Researcher: The target is a Paenibacillus carbohydrate ABC transporter ATP-binding protein (CUT1 family), possibly one domain of it.

Target sequence: MTISLRDIQFKFGGKVVLERLSYHFTEGIYLISGESGSGKTTLLNLIKGFVHADTGEMERTGSISYMMQETMLFSNLTVLENYSLKYALYHEMNLEECKAMLLQEMKLIGLPEDLLTMKVSSLSGGQKRKLEVLLISCDSSDVILLDEPVANLDKVSIQQMATYIENHWSDEKTVIISSHSEIVFKGQVQRLVLEEKKLRSAH

Starting minibinder: MSEEDYSKILYKLFKRLKELLIEAIDEGDFDLVEEVAEAMIEIIRAMSNEEELLRNGPKIIEKIKKTIEEIEEKLKQ

A model of the two together, with the target as the first chain:
Amino acid sequence: MTISLRDIQFKFGGKVVLERLSYHFTEGIYLISGESGSGKTTLLNLIKGFVHADTGEMERTGSISYMMQETMLFSNLTVLENYSLKYALYHEMNLEECKAMLLQEMKLIGLPEDLLTMKVSSLSGGQKRKLEVLLISCDSSDVILLDEPVANLDKVSIQQMATYIENHWSDEKTVIISSHSEIVFKGQVQRLVLEEKKLRSAH
Amino acid sequence: MSEEDYSKILYKLFKRLKELLIEAIDEGDFDLVEEVAEAMIEIIRAMSNEEELLRNGPKIIEKIKKTIEEIEEKLKQ
Repeated sequence: MTISLRDIQFKFGGKVVLERLSYHFTEGIYLISGESGSGKTTLLNLIKGFVHADTGEMERTGSISYMMQETMLFSNLTVLENYSLKYALYHEMNLEECKAMLLQEMKLIGLPEDLLTMKVSSLSGGQKRKLEVLLISCDSSDVILLDEPVANLDKVSIQQMATYIENHWSDEKTVIISSHSEIVFKGQVQRLVLEEKKLRSAH
Repeated sequence: MSEEDYSKILYKLFKRLKELLIEAIDEGDFDLVEEVAEAMIEIIRAMSNEEELLRNGPKIIEKIKKTIEEIEEKLKQ
């Protein structure tokens, strides 16, 4: 599964946000750093197809799941109910399998079991962020885009999130993560920086 | 009728609500998205309780069918 960008230019309101941007993504975890406003979200939106480059070309294969910076949680529904709705979009509905999967995933990402029946409105910001990642992990896309998945999380939650991402979406997937915060992964991660409207390796 | 028969009917209604959820999301009608989601959750709860389904299956099915009709009408506007 690959995503190839060639000489991409993107303008917003006449302002150049990306300029002659080229990169080839393959399987693995990619961490894109850069300051707020550097164009990380724009790049993910381009890859997803929500916006189109002014010039340049993009080729992509496979399906794409995208955790956007703004959440889409149903605050009046429980954790289980939010997960069940997302699960039902991609799987045949089997409530026992759905609940069992969610409980397993909650343990892996560090969400306490007793949150299962709580309304999302009662969750902390960090707990909501973890739930959002679990909703994305419900589907079987080839490419996973995560926009600021650890924004405003404490160190413990960042580490739980990093461990979950690395273990859940292993070498078979292309995982592209935007973050202005440091994230430490145990395995190999391709580190990129978005600066001066271009994307380049940072090791 | 058996619980299996009620479950089959509810499963078909659930699949219809899935289509409506996607449509409501595509139109950006977030109040309607929540309405569809709540109806889907009612089915999930009903299908998880065999005794309730056997006892109240017809009432539950009728309620969901009416809810689907109301949602479909809102989407045509």

Modeller: All structures and binding outcomes here are computed predictions rather than measurements.

Researcher: Y11, on the binder's first helix, grazes target E92. Is Y11R good or bad for binding?

Modeller: Good, by prediction, so it becomes the baseline. Arginine might suit the acidic neighbour, but it too only grazes E92, so the contacts don't explain the gain.

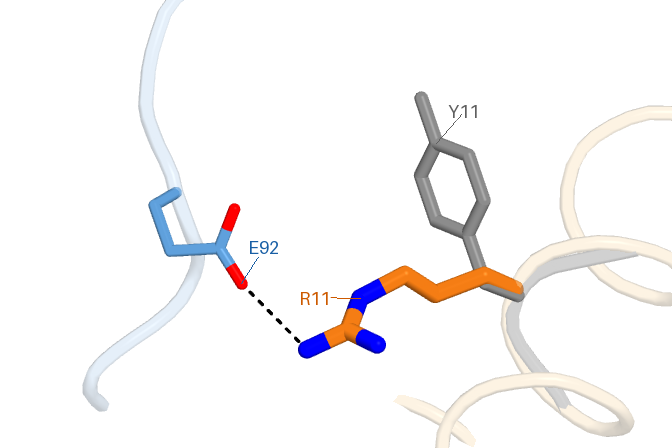
Y11R beside target E92, with the old binder laid onto the new pose, the old side chain gray, the new one orange and the target blue. Dashes in these pictures mark polar contacts in a single prediction; the text follows the consensus of the predictions, so the two can differ.

Researcher: On the binder's second helix, E34 hydrogen-bonds to target N76 and A37 rests against target F74. Might E34K with A37T bind more poorly?

Modeller: Yes, far poorer binding is expected, and the baseline stays. No reliable pose emerges. Reversing a charge or crowding F74 could be responsible.

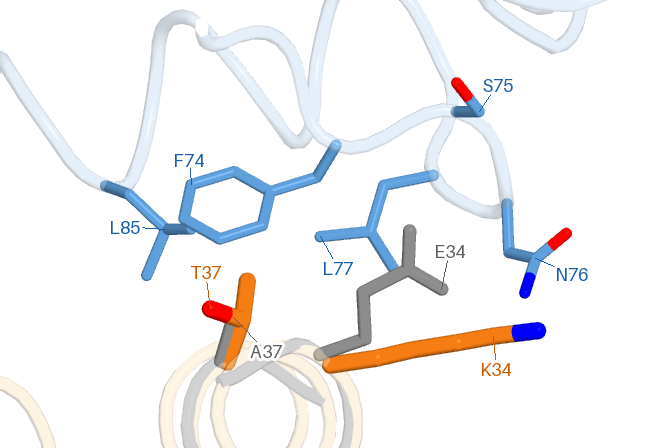
E34K and A37T laid onto the earlier pose, near target F74, S75 and N76.

Researcher: K18 touches target L89, E34 bonds to target N76, R45 forms a salt bridge with target E81, and S48 touches target L95 and bonds to its backbone. Would a candidate with K18A, E34K, R45K and S48G outcompete the baseline?

Modeller: No, plausibly it would lose by a wide margin. It cannot be placed with confidence. E34K recurs, but trimming two contacting side chains could also hurt, and glycine tends to destabilize helices.

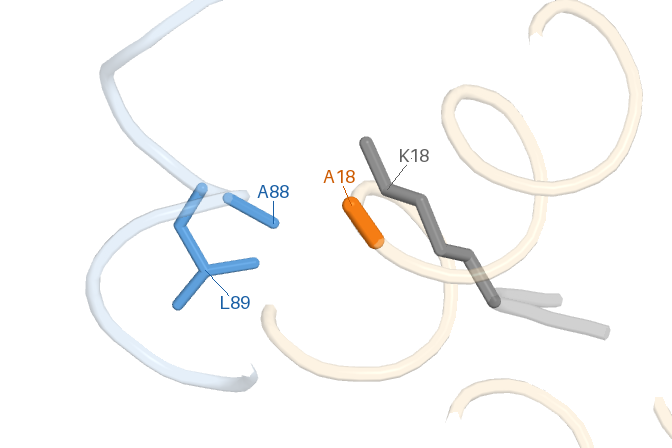
K18A beside target A88 and L89.

Researcher: R11 grazes target E92, and E38 grazes target N76 and L77. F30 and M40 lie against target M72 and L85, respectively. How do R11K, F30R, E38Q and M40D together change affinity?

Modeller: They probably lower it, so none is kept. The pose is uncertain, but putting charges where two hydrophobic side chains meet hydrophobic partners is a likely cost.

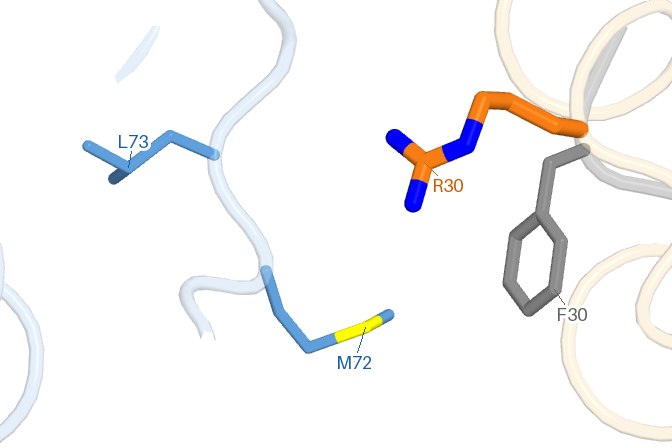
F30R laid onto the earlier pose, near target M72 and L73.

Researcher: I44, on the second helix, sits against target L85 and M93. Good or bad for binding: I44W?

Modeller: Bad, the prediction says, and isoleucine stays. Tryptophan keeps M93 and reaches target L80 and L95, but leaves L85. Binder E34 and A37 also gain contact with target F74 and L85, respectively. The bulky ring may fit less well despite those additions.

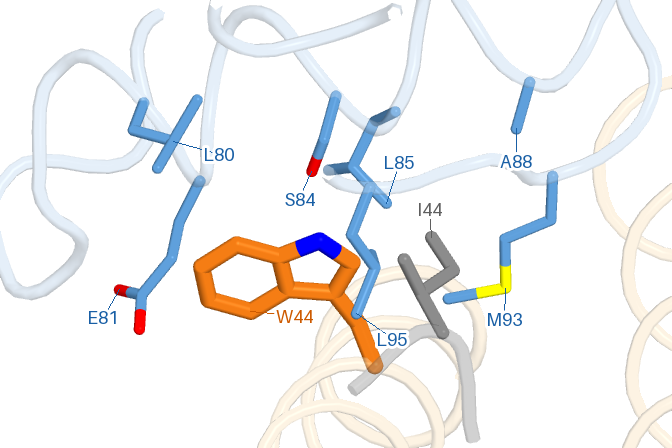
I44W among target L80, L85, M93 and L95.

Researcher: R45 pairs with target E81, while S48 touches target L95 and bonds to its backbone. Might R45Y with S48N be expected to bind more poorly?

Modeller: No, it should bind better, and both swaps join the baseline. Y45 hydrogen-bonds to E81 and lies against E81 and L95. N48 bonds to the backbone of target M93 and L95 and touches target N94 and L95. Added packing and backbone bonding may outweigh losing the salt bridge and binder I44's contact with M93, though neither swap can be credited alone.

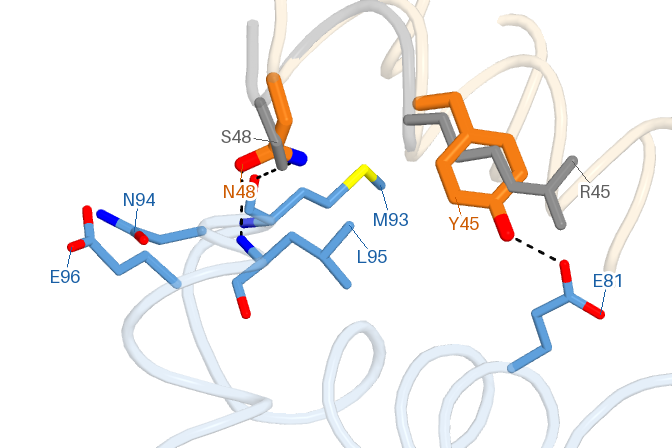
R45Y and S48N with target E81, M93, N94 and L95.

Researcher: E34 now leans on target F74 and bonds to the backbone of target S75. Would E34R outcompete the baseline?

Modeller: No, plausibly it would lose heavily, so it is dropped. Arginine only brushes target N76, and a salt bridge that the baseline makes between binder R11 and target E92 disappears. This target loop may need a hydrogen-bond acceptor, which arginine's side chain cannot supply.

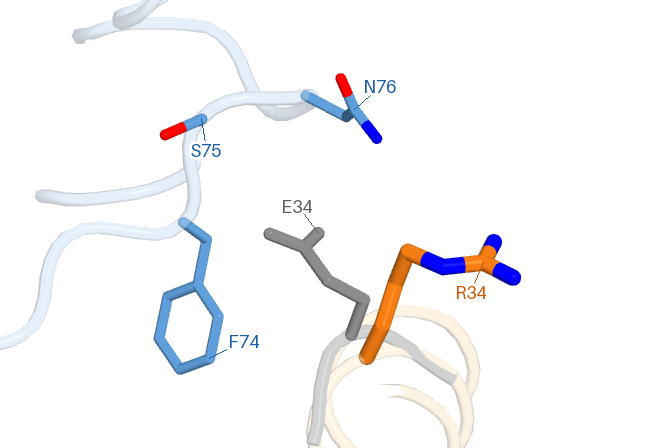
E34R beside target F74, S75 and N76.

Researcher: F14, on the first helix, nestles against target A88 and M93, and I44 against target S84 and L85. How does F14E with I44M change affinity?

Modeller: It probably lowers it sharply, and the baseline stands. There is no dependable pose to inspect. A charge in a hydrophobic patch is a reasonable suspect, although methionine may contribute.

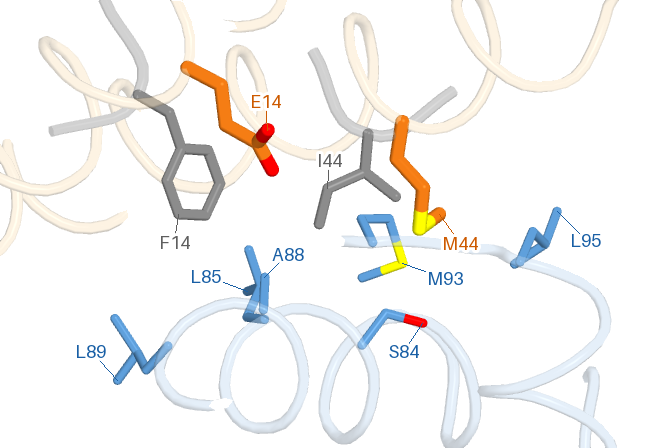
F14E and I44M with target S84, L85, A88 and M93.

Researcher: M40 contacts target L85. Is M40Q good or bad for binding?

Modeller: Neither, as modelled, so the baseline is unchanged. Glutamine still meets L85, and binder F14 now does too. Its similar length may let it stand in for methionine despite its polar tip.

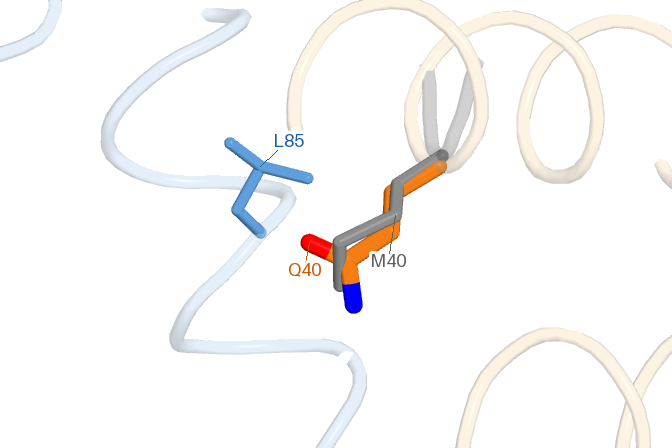
M40Q beside target L85.

Researcher: Given F14's contacts with target A88 and M93, might F14D alone bind more poorly?

Modeller: Yes, much poorer binding is expected, and phenylalanine stays. Aspartate makes no lasting contact. Elsewhere, binder R11 loses target E92, E34 trades target F74 for N76, and I44 trades target L85 for M93. A short, charged group probably cannot replace the ring as a hydrophobic anchor.

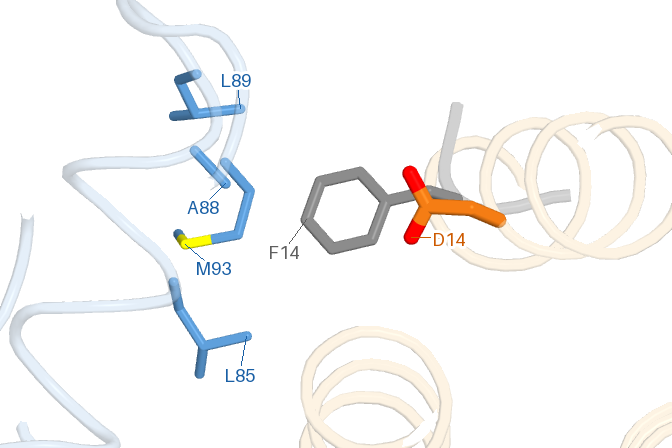
F14D with target L85, A88, L89 and M93.

Researcher: R11 forms its salt bridge with target E92, and E34 engages target F74 and the S75 backbone. Would R11A with E34D outcompete the baseline?

Modeller: No, it would plausibly fall far behind. Alanine has no stable partner, aspartate merely skims target M72 and F74, and binder N48 loses its bond to target M93, though I44 gains contact there. The missing salt bridge, aspartate's shorter reach or both could explain it.

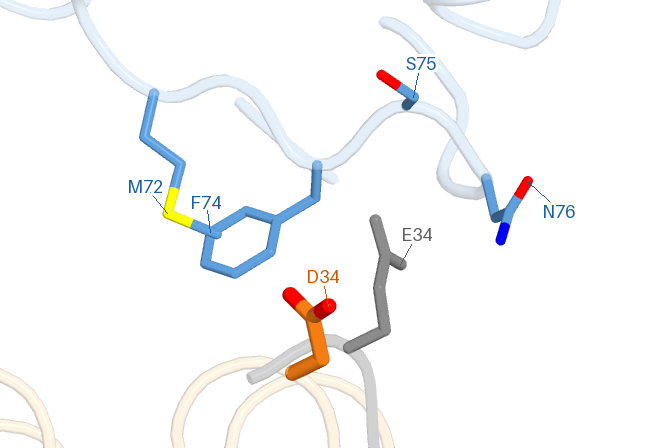
E34D near target M72, F74, S75 and N76.

Researcher: V33, on the second helix, presses on target F74, and M40 on target L85. How does V33A with M40Q change affinity?

Modeller: It probably raises it, and both swaps carry forward. A33 hardly reaches F74, Q40 keeps L85, and binder E34 now lies against target N76, bonding to its side chain and backbone. Since M40Q alone looks neutral, V33A seems to matter, by itself or with Q40. A smaller neighbour may let E34 settle against the loop.

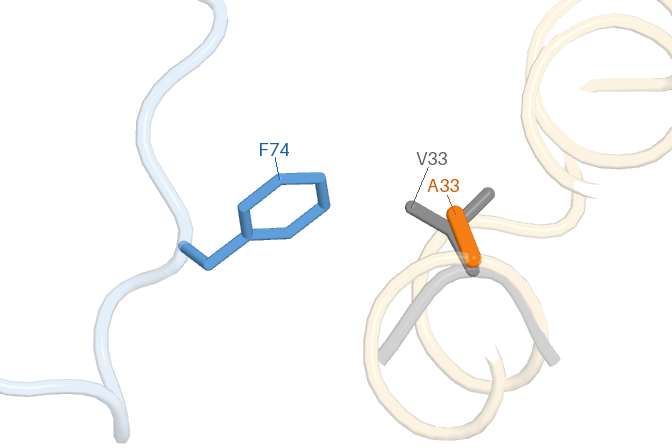
V33A beside target F74.

Researcher: A37 meets target F74, and I41, a helical turn along, meets target E81 and L85. Good or bad for binding: A37L with I41S?

Modeller: Very bad, by prediction, so neither is kept. No convincing pose appears. Leucine may crowd F74, while serine would give up hydrophobic cover for L85.

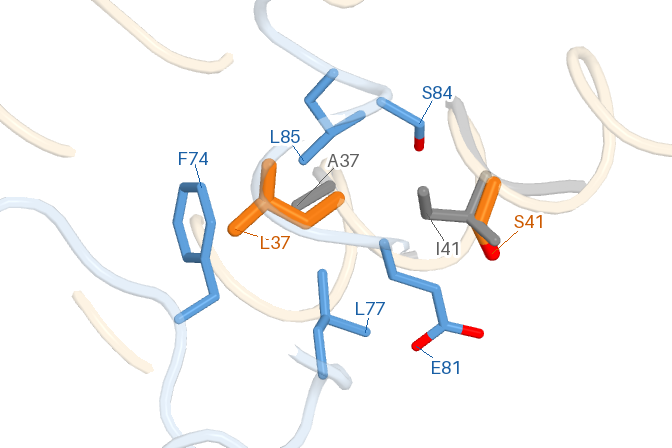
A37L and I41S laid onto the earlier pose, near target F74, E81 and L85.

Researcher: I44 touches target S84, L85 and L95. N48 bonds to the target backbone at M93 and L95 and touches N94 and L95. Might I44L with N48S bind more poorly?

Modeller: Yes, far poorer binding is expected, and the baseline holds. Leucine trades L85 for M93. Serine touches L95 but makes neither backbone bond, while binder R11 gains contact with M93. Altered branching at 44 and shorter reach at 48 could each be costly.

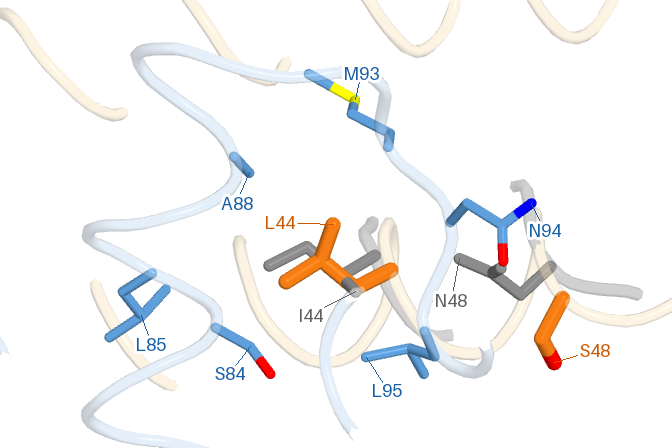
I44L and N48S with target S84, L85, M93, N94 and L95.

Researcher: R11 brushes target E92 and M93, and K18 touches target L89. I22 on the first helix and T67 on the third have no persistent target contact. Would a candidate with R11K, K18Q, I22L and T67V outcompete the baseline?

Modeller: Yes, plausibly it would, and it becomes the baseline. K11 forms a salt bridge with E92, Q18 keeps L89, and binder F14 adds target L85. L22 and V67 remain without steady target partners. The charge pair may help, as might changes within the binder, but their shares are unknown.

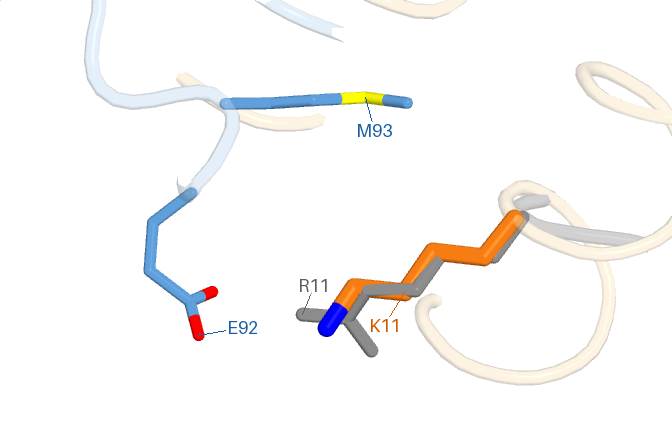
R11K beside target E92 and M93.

Researcher: F14 contacts target L85, A88 and M93, L21 contacts target F74, and A33 skims target M72 and F74. E34 touches F74 and bonds to target N76. How do F14W, L21W, A33Y and E34N together change affinity?

Modeller: They probably lower it greatly, so none is adopted. The pose shifts: W14 meets F74, and the other three make no lasting contact. Binder Q40 and I44 lose L85, and N48 loses target N94. Three larger rings may overfill the interface while the glutamate's bonds are also removed.

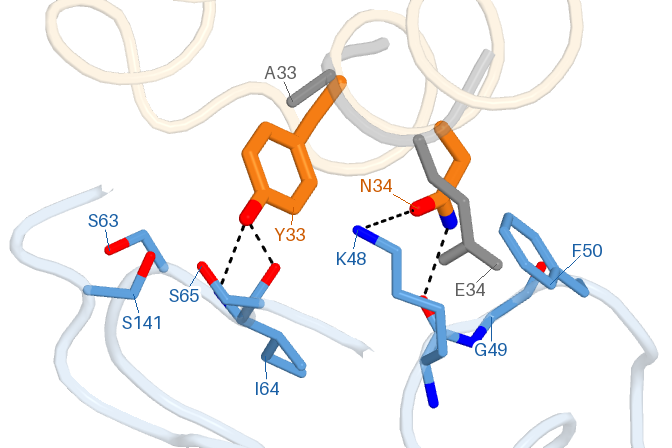
A33Y and E34N with target K48, F50, S63 and S65, the old binder laid onto the new pose.

Researcher: Which design comes out best overall?

Modeller: The one carrying Y11K, K18Q, I22L, V33A, M40Q, R45Y, S48N and T67V relative to the start. It is predicted to bind far better than the starting design, with a confidently modelled interface.

Final sequence: MSEEDYSKILKKLFKRLQELLLEAIDEGDFDLAEEVAEAQIEIIYAMNNEEELLRNGPKIIEKIKKVIEEIEEKLKQ

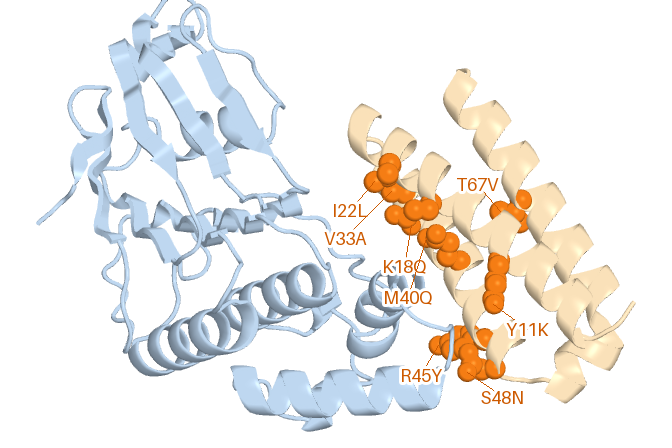
The whole final complex, with the target pale blue, the binder pale orange and side chains that differ from the start as orange spheres.

Researcher: What does this target want from a binder?

Modeller: The predictions favor a closely fitted hydrophobic centre. Binder F14, I41 and I44 gather around target L85, with F14 also covering target A88 and M93. Binder L21 and A37 meet target F74, with a small residue favored nearby at 33, and binder I25 and F30 cover target M72. Position 40 accepts methionine or glutamine.

Around that centre, they favor polar groups with suitable reach: glutamate at 34 for the target's N76 loop, tyrosine at 45 for target E81 and L95, asparagine at 48 for the target's M93 and L95 backbone, and a positive side chain at 11 near target E92.

The clearest things to avoid, from single swaps, are aspartate at 14, arginine at 34 and tryptophan at 44. Every candidate replacing F14 or E34 is predicted to bind far worse. Combined swaps also caution, less specifically, against charges at 30 and 40, extra bulk around target F74, leucine at 44 and shorter side chains at 41 and 48.